# Editing an antibody Fv against a TRASH domain-containing protein

The target, a TRASH domain-containing protein from a marine sediment metagenome: MMPLPPNTVEVKPENKCDVCGEKNARYYNITYYIHVCGMKCFEEFIVGYNREIEEISRKLLKPDETDAVRKEKDDL

The starting Fv, numbered sequentially along each chain: VH: QVQLKQSDAELVKPGASVKISCKASGYGQYVLLRHWVKQKPEQGLDWIGYINPYSGNTKYNEKFKDKVTLTADKSSSTASMHLNSLTSEDSAVYFCKRKQGNLDYWGQGTTLTVSS VL: DILMTQSHKFMSTSVGDRVSITCKASQDVGSFLAWYQQKPGRSPKVLIYSATKRQTGVPDRFTGSGSGTDFTLTISNVQSEDLTDYFCQQDDSAPYTFGVGTKLELK

Computed backbone of the complex, before any changes:
């Protein structure tokens, strides 16, 4: 069994997974305040979270052009 | 704090289509499910469905599957609900909502009025 | 679909009273039950999740109880701001259905 990620504890299945919404949560991560049913959903969250950070960094490098592009995408 | 900002109220004619948007701001927004709820004054609340904005995975209440299409734009943290072939029965307030751990976040609601 | 029944659409009370709002599920939903408060023109606000657990920032006069099919939201020492609408919702299985609501009114 692989070790749990940092700040991750096992919990009773009293909540639905925040990522998939279907399976009962077996873990809570204190750093991200999320309930997950397993490490696959936790990894999916981490991948998406890292893309969010990358997107924020991109806006800081080109704020004016990025804002205009973002507004056009919001209309789709 | 996490906020869900919905698009403005819409007044539309029967037979038209409409898009209601839900833009997330704050921490951890890209991967958590965006749920949609319909509220009519005397009929209460109906769960419409959800979308995972990162994977694109959706689940629909069968009641709405031919009326509603859920989409998401990964780059803008915006989920959208598309309603087609509008009738007066579609007039309602529509909410988006999101759960993170024990926290529950709701958008401010978007009023849709379908009037001839 | 799981039918969520709130037996009273309206309930009358006075400030300072204790009132209990009930919700019955048509099948066992375990502890996957939430209670929401909604004020006119506003979004629902969760009070209780997992049937019995109070959300952060919710006064301790709000208490959730029950499991399976029978659930109760109890408001002790009712305040004037509590005179509004309350809904239950199950999130055990899709579609995640709501009760029709109970409006708490001044006696």
């Amino acid at each position: 069994m692989m070790p749990l990620p940092p700040n991750t504890v096992e919990v009773k299945p009293e909540n639905k997974c925040d990522v998939c919404g279907e399976k009962n949560a077996r873990y809570y991560n204190i750093t991200y305040y999320i309930h997950v049913c397993g490490m696959k959903c936790f990894e999916e969250f981490i991948v998406g979270y890292n893309r969010e950070i990358e997107e924020i960094s991109r806006k800081l490098l080109k704020p004016d052009e990025t804002d205009a592009v973002r507004k056009e995408k919001d209309d789709l | 704090q996490v906020q869900l900002k919905q698009s403005d109220a819409e007044l539309v004619k029967p037979g038209a289509s409409v898009k209601i948007s839900c833009k997330a701001s704050g921490y951890g927004q890209y991967v958590l499910l965006r749920h949609w709820v319909k509220q009519k004054p005397e009929q209460g609340l109906d769960w419409i469905g959800y979308i995972n904005p990162y994977s694109g995975n959706t689940k629909y209440n069968e009641k709405f599957k031919d009326k509603v299409t859920l989409t998401a734009d990964k780059s803008s943290s915006t989920a959208s609900m598309h309603l087609n072939s509008l009738t007066s029965e579609d007039s309602a307030v529509y909410f988006c909502k999101r759960k993170q751990g024990n926290l529950d976040y709701w958008g401010q609601g978007t009023t849709l009025t379908v009037s001839s | 679909d799981i039918l969520m029944t709130q037996s009273h659409k309206f309930m009358s009370t006075s400030v300072g009273d204790r009132v209990s709002i009930t919700c019955k599920a048509s099948q066992d939903v375990g502890s996957f039950l939430a209670w929401y408060q909604q004020k006119p023109g506003r979004s629902p606000k969760v009070l209780i999740y997992s049937a019995t657990k109070r959300q952060t920032g919710v006064p301790d006069r709000f208490t959730g109880s029950g499991s399976g099919t029978d659930f109760t939201l109890t408001i002790s020492n009712v305040q004037s701001e509590d005179l509004t609408d309350y809904f239950c919702q199950q999130d055990d299985s899709a579609p995640y259905t709501f009760g029709v609501g109970t409006k708490l009114e001044l006696k």

Every structure and effect on binding here is a computed estimate, presumably reasonable but never measured.

## Light Y49Q

Light Tyr49, a framework residue, only grazes target Asn15. Can swapping it for glutamine matter?

The edit is predicted to strengthen binding, and this variant becomes the running best. Gln49 grazes Asn15 just as the tyrosine did, while heavy Lys99 loses a hydrogen bond to the backbone of target Lys16. The contacts do not explain the gain.

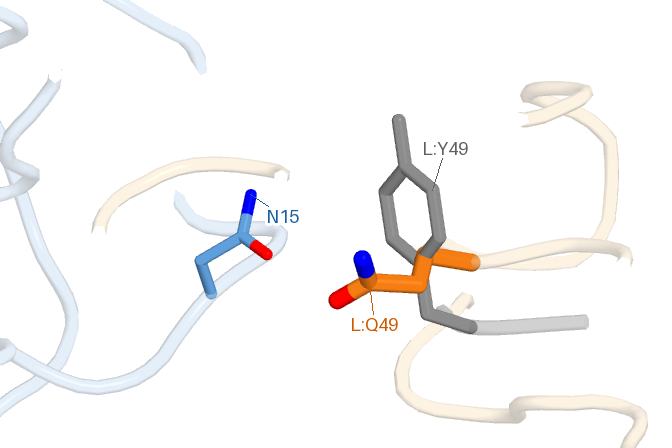
Light Y49Q beside target Asn15, with the old side chain gray, the new one orange and target residues blue. Only one of the repeated predictions is pictured each time, with dashes for its possible hydrogen bonds; some don't hold up in repeat predictions, and the text doesn't count them.

## Heavy L32F/K99D/G101Y

Heavy Leu32 packs against target Asp18 and Phe45, and heavy Lys99 forms a salt bridge with Asp18. Heavy Gly101 hydrogen-bonds through its backbone to Asp18 and to the backbone of target Tyr33. What follows from two new rings and a reversed charge?

Predicted binding weakens greatly, and the variant cannot be placed reliably on the target. An aspartate would plausibly repel Asp18 and the rings could crowd the site, but their effects cannot be separated.

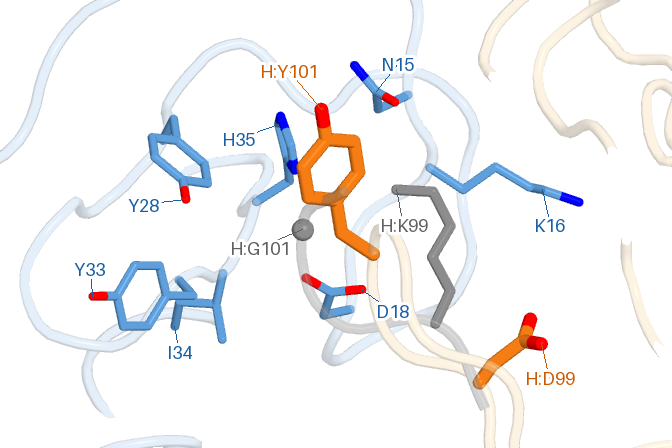
Heavy G101Y and K99D near target Asp18, Tyr33, Ile34 and His35.

## Heavy L33N

Heavy Leu33, in CDR-H1, rests against target Val19. Will a polar residue of similar size serve?

Asparagine is predicted to weaken binding sharply. It merely brushes the target loop from Asp18 to Gly21. Leucine and valine shield each other from water, and the amide probably gives up that hydrophobic fit with no hydrogen bond in return.

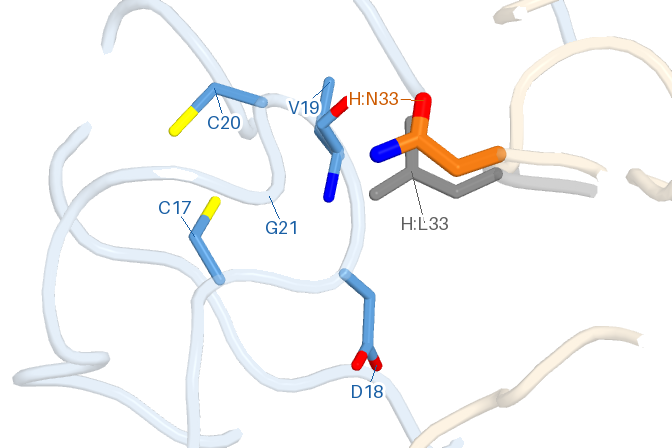
Heavy L33N beside the target loop from Cys17 to Gly21.

## Heavy Y30E/V31T/G101W

Heavy Tyr30 leans on target Glu52, heavy Val31 sits against target Phe45 and Gly48, and heavy Gly101 holds target Asp18 and Tyr33 by its backbone. How do an acid, a hydroxyl and an indole fare here?

Together they are predicted to weaken binding severely, and no dependable pose emerges. Charge repulsion at Glu52, polarity against Phe45 and bulk at heavy position 101 are all possible causes.

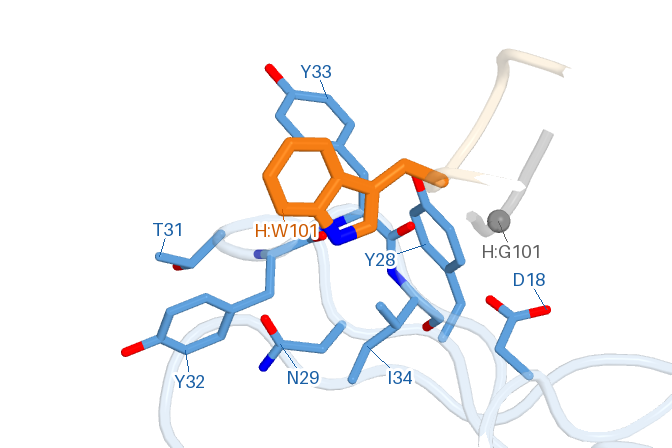
Heavy G101W laid onto the earlier design's pose, near target Asp18, Tyr32, Tyr33 and Ile34.

## Light S31G

Light Ser31, in CDR-L1, has no lasting contact with the target. What happens when its side chain goes?

Predicted binding is essentially unchanged, so serine stays. Gly31 skims target Glu14, and light Ser50 trades its hydrogen bond to that residue's backbone for packing. The Ser31 hydroxyl apparently contributes little.

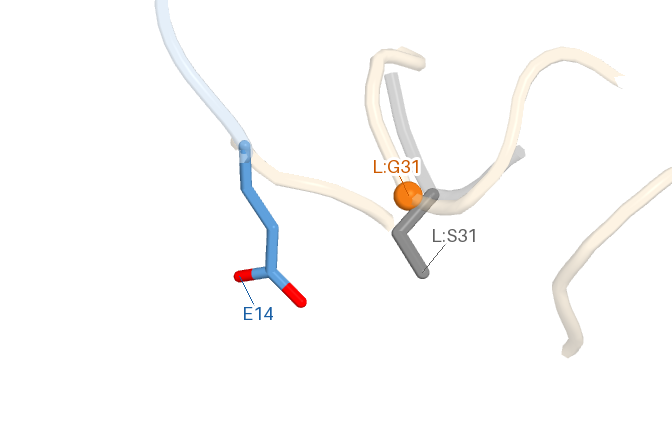
Light S31G beside target Glu14.

## Heavy Q29N/Y54M

The backbone of heavy Gln29 hydrogen-bonds to target Glu52. Heavy Tyr54, in CDR-H2, lies on Glu44 and Gly48 of the same target helix and hydrogen-bonds to its Arg51. What do a shorter amide and a flexible thioether do?

The pair is predicted to strengthen binding and joins the running best. Asn29 keeps the backbone bond and adds a side-chain bond to Glu52, while Met54 retains only the packing on Gly48. The shorter amide may meet the carboxylate better, or methionine may settle more easily against the helix; neither edit is tested alone.

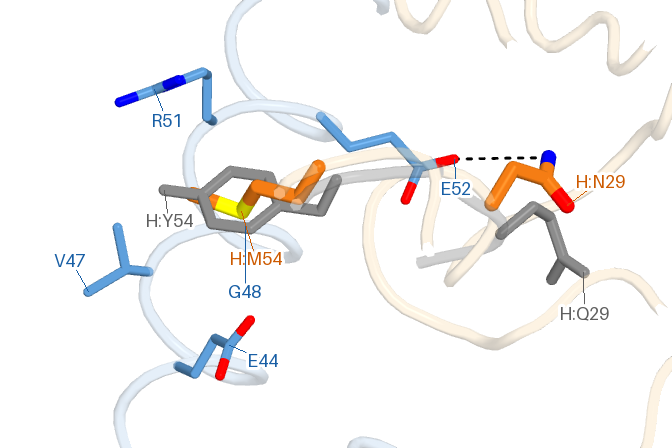
Heavy Y54M and Q29N near target Glu44, Gly48, Arg51 and Glu52.

## Heavy G101I

Heavy Gly101, in CDR-H3, still makes its backbone bonds to target Asp18 and Tyr33. What does isoleucine do as the only edit?

It is predicted to weaken binding by a wide margin. Ile101 packs against target Asn15 and His35, but the backbone bonds disappear, and heavy Gln100 shifts its hydrogen bond from the backbone of target Tyr32 to that of Tyr33. Glycine probably lets the loop approach the target strand more closely than a bulky residue can, which also fits the tyrosine and tryptophan variants.

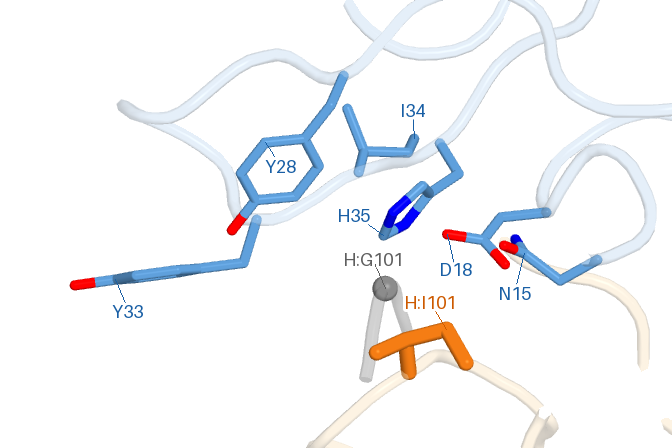
Heavy G101I among target Asn15, Asp18, Tyr33 and His35.

## Heavy Y30F/L33F/Y50P

Heavy Tyr30 packs against target Arg51 and Glu52, and heavy Leu33 against target Val19. Heavy Tyr50 hydrogen-bonds to target Glu22 and the backbone of target Cys20. How does the interface take two phenylalanines and a proline?

Binding is expected to be far weaker, and the pose is uncertain. Proline cannot supply the tyrosine's hydrogen bonds and may distort CDR-H2, though the phenylalanines could share the blame.

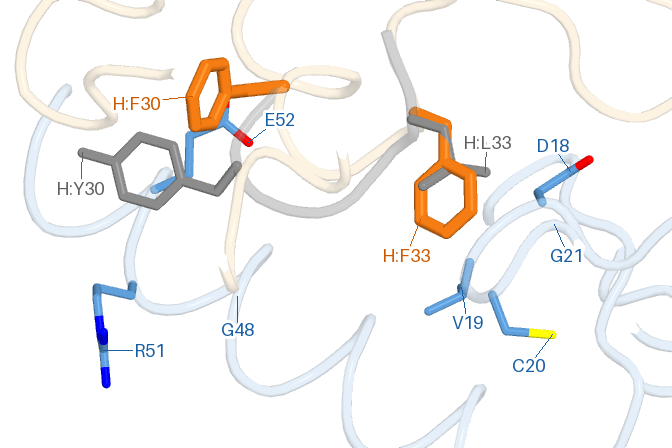
Heavy L33F and Y30F laid onto the earlier design's pose, near target Val19, Arg51 and Glu52.

## Heavy Y30N/G101F and light S50K

Heavy Tyr30 covers target Arg51 and Glu52, and heavy Gly101 bonds to target Asp18 and Tyr33. Light Ser50, in CDR-L2, hydrogen-bonds to target Asn15 and the backbone of target Glu14. What comes of shrinking the first and enlarging the others?

The prediction is a steep loss of binding, with no trustworthy pose. Given the isoleucine result, phenylalanine at heavy position 101 could be cause enough, so little can be said about the other edits.

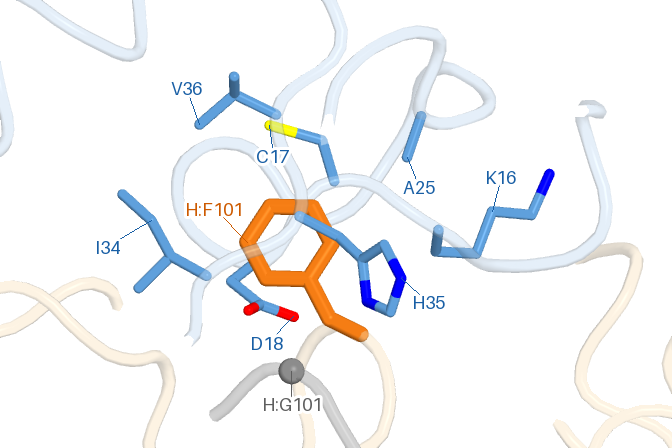
Heavy G101F laid onto the earlier design's pose, near target Lys16, Asp18, Ile34 and His35.

## Heavy Y27D/K59Y and light F32G

Heavy Tyr27 lies against target Tyr49, Ile53 and Ile56, and heavy Lys59 packs and forms a salt bridge with target Glu22. Light Phe32 spreads over target Pro13 through Lys16 and Asn24. Where does removing two rings and adding another lead?

This variant is predicted to weaken binding drastically and finds no settled pose. Aspartate is a poor partner for a hydrophobic helix face, and glycine has no side chain to cover a loop. Lost packing is a likely cause, although the salt bridge goes too.

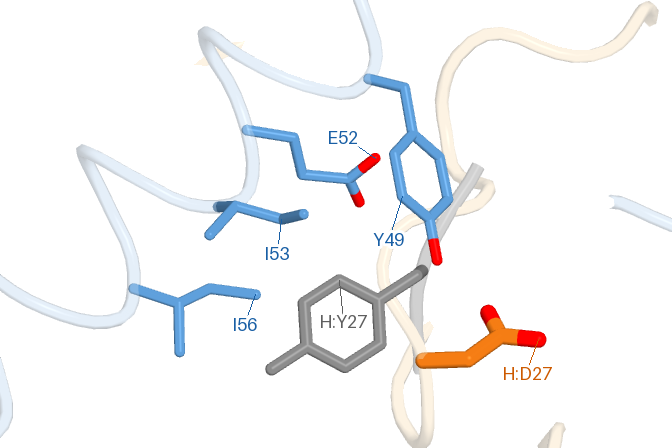
Heavy Y27D laid onto the earlier design's pose, near target Tyr49, Glu52, Ile53 and Ile56.

## Light D92S/Y96F

In CDR-L3, the backbone of light Asp92 hydrogen-bonds to target Lys16, and light Tyr96 bonds to the backbone of target Gly21. What is the effect of dropping a charge and a hydroxyl?

Modelled binding becomes much weaker. Ser92 preserves the backbone bond, but Phe96 has no hydroxyl to donate and only brushes Gly21. That missing bond is the likelier cause, though both residues change at once.

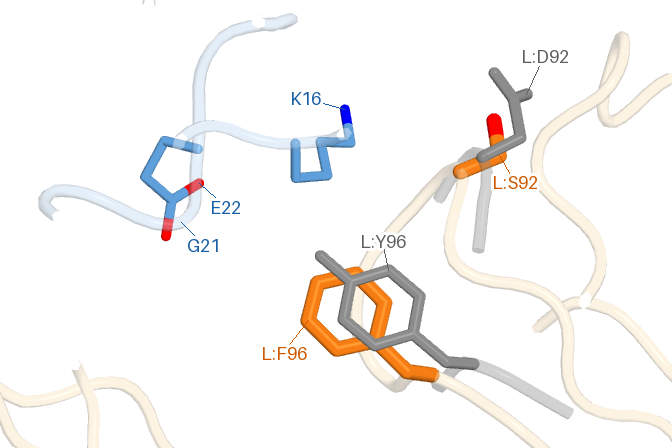
Light Y96F and D92S near target Lys16, Gly21 and Glu22.

## Heavy M54S and light F32K/D92T

Heavy Met54 rests on target Gly48, light Phe32 covers target Pro13 through Lys16 and Asn24, and light Asp92 bonds to Lys16 by its backbone. How do serine, lysine and threonine compare?

They are predicted to weaken binding, and the Fv adopts a different pose. Only glancing contacts remain at these positions: Ser54 with target Asp18, Lys32 with target Asn7 and Thr31, and Thr92 with target Ile30. Removing two nonpolar side chains may loosen the original arrangement.

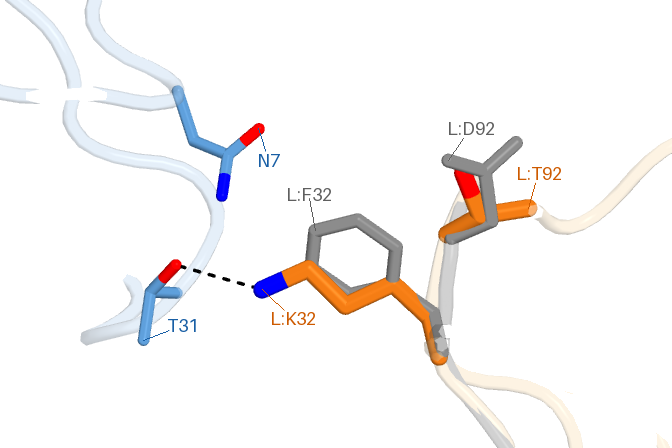
Light F32K and D92T near target Asn7 and Thr31, with the earlier binder laid onto this variant's pose.

## Heavy K59H and light S31D/D92S

Heavy Lys59 has its salt bridge to target Glu22, light Ser31 has no stable partner, and the backbone of light Asp92 bonds to target Lys16. What happens when all three change their charge?

The combination is predicted to strengthen binding and becomes the running best. His59 hydrogen-bonds to Glu22, Ser92 keeps the backbone bond, and Asp31 sits near the like-charged target Glu14. Heavy Tyr27 gains packing on target Glu52 and heavy Tyr50 on target Gly21. Light Ser50 exchanges its bond to the Glu14 backbone for packing, while light Phe32 slips off Lys16.

The interface may simply settle better, and no single edit can claim the gain. Because D92S is tolerated here, Y96F looks more responsible for the loss when those two were paired.

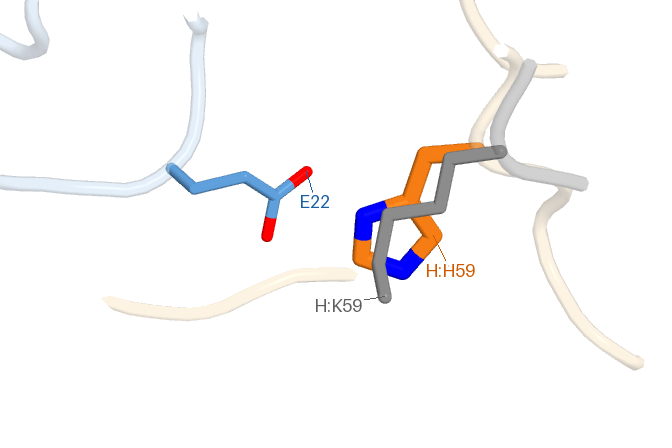
Heavy K59H beside target Glu22.

## Heavy Y50I

Heavy Tyr50 packs against target Gly21 and hydrogen-bonds to target Glu22 and the Cys20 backbone. Can isoleucine take over?

A large drop in binding is predicted, and the pose becomes unreliable. Isoleucine, like proline earlier, lacks both the flat ring and the hydroxyl, so tyrosine's reach and hydrogen bonding probably anchor this target loop.

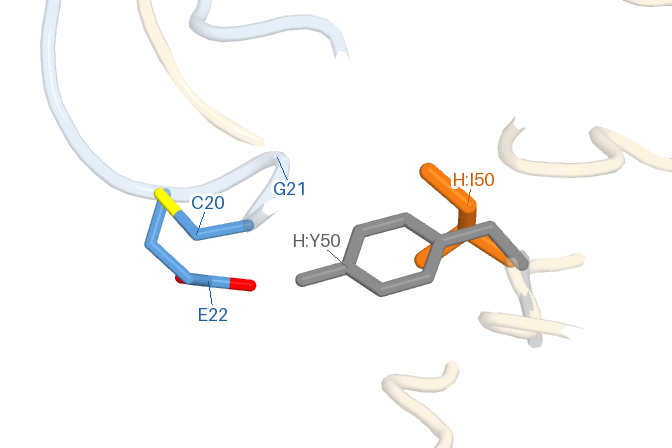
Heavy Y50I laid onto the earlier design's pose, near target Cys20, Gly21 and Glu22.

## Heavy N29S and light D31H/S50N

Heavy Asn29 now holds target Glu52 through its backbone alone. Light Asp31 lies near target Glu14, while light Ser50 packs on Glu14 and bonds to target Asn15. What does this reshuffle of polar residues bring?

It is predicted to weaken binding. Ser29 keeps the backbone bond, His31 packs on Glu14, and Asn50 bonds to Asn15 and the Glu14 backbone. Heavy Lys74 comes close to the like-charged target Arg51, which may cost something, but the contacts offer no clear explanation.

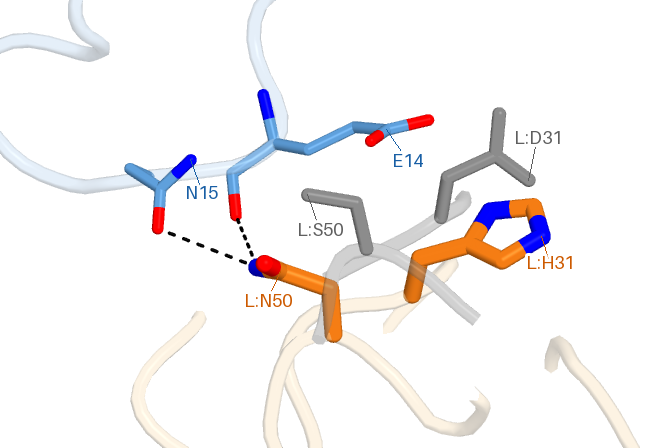
Light S50N and D31H near target Glu14 and Asn15.

## Light D31H

Light Asp31 still faces the negative charge of target Glu14. What does histidine do there by itself?

Predicted binding weakens again, so aspartate stays. His31 packs on Glu14, but light Ser50 loses its own packing there. Since serine, glycine and aspartate are all tolerated at light position 31, the ring may crowd its neighbour. Removing an apparent repulsion is not necessarily a gain.

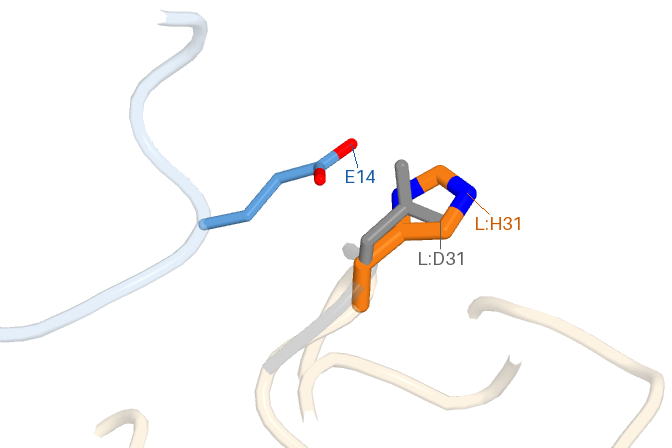
Light D31H beside target Glu14.

## The final design

The best design overall carries heavy Q29N/Y54M/K59H and light S31D/Y49Q/D92S: VH: QVQLKQSDAELVKPGASVKISCKASGYGNYVLLRHWVKQKPEQGLDWIGYINPMSGNTHYNEKFKDKVTLTADKSSSTASMHLNSLTSEDSAVYFCKRKQGNLDYWGQGTTLTVSS VL: DILMTQSHKFMSTSVGDRVSITCKASQDVGDFLAWYQQKPGRSPKVLIQSATKRQTGVPDRFTGSGSGTDFTLTISNVQSEDLTDYFCQQDSSAPYTFGVGTKLELK

It is predicted to bind far more strongly than the starting Fv, with moderate confidence in the modelled interface.

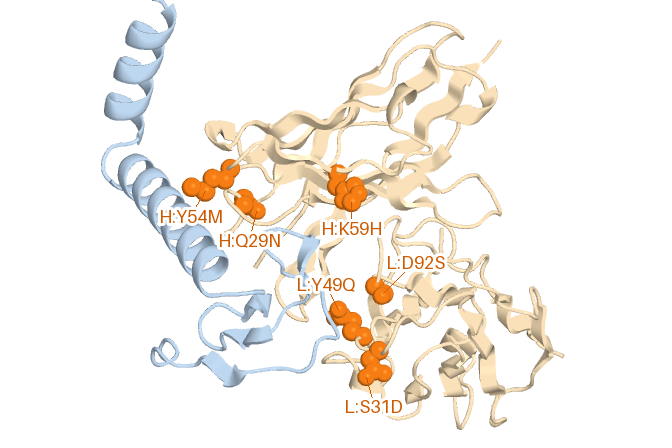
The whole final complex, with the target pale blue, the binder pale orange and side chains that differ from the start as orange spheres.

## What this target wants

The predictions favor a close fit around the target loop from Asp18 to Glu22. The firmest evidence, from single edits, supports hydrophobic leucine at heavy 33 against Val19, tyrosine at heavy 50 bonding to Cys20 and Glu22, and glycine at heavy 101, whose backbone meets Asp18 and Tyr33.

Combined edits suggest, less firmly, keeping a positive charge at heavy 99 for Asp18 and the hydroxyl of light Tyr96 for Gly21. They also point to aromatic or nonpolar side chains at heavy 27, 30, 31 and 32 along the target helix, and a ring at light 32 over the target's Pro13 to Asn15.

The predicted gains come from around this core: glutamine at light 49, asparagine and methionine together at heavy 29 and 54, and histidine at heavy 59 together with aspartate and serine at light 31 and 92. The predictions argue against bulk at heavy 101, a polar amide at heavy 33, histidine at light 31, and stripping the rings or hydroxyls that hold the target's loops.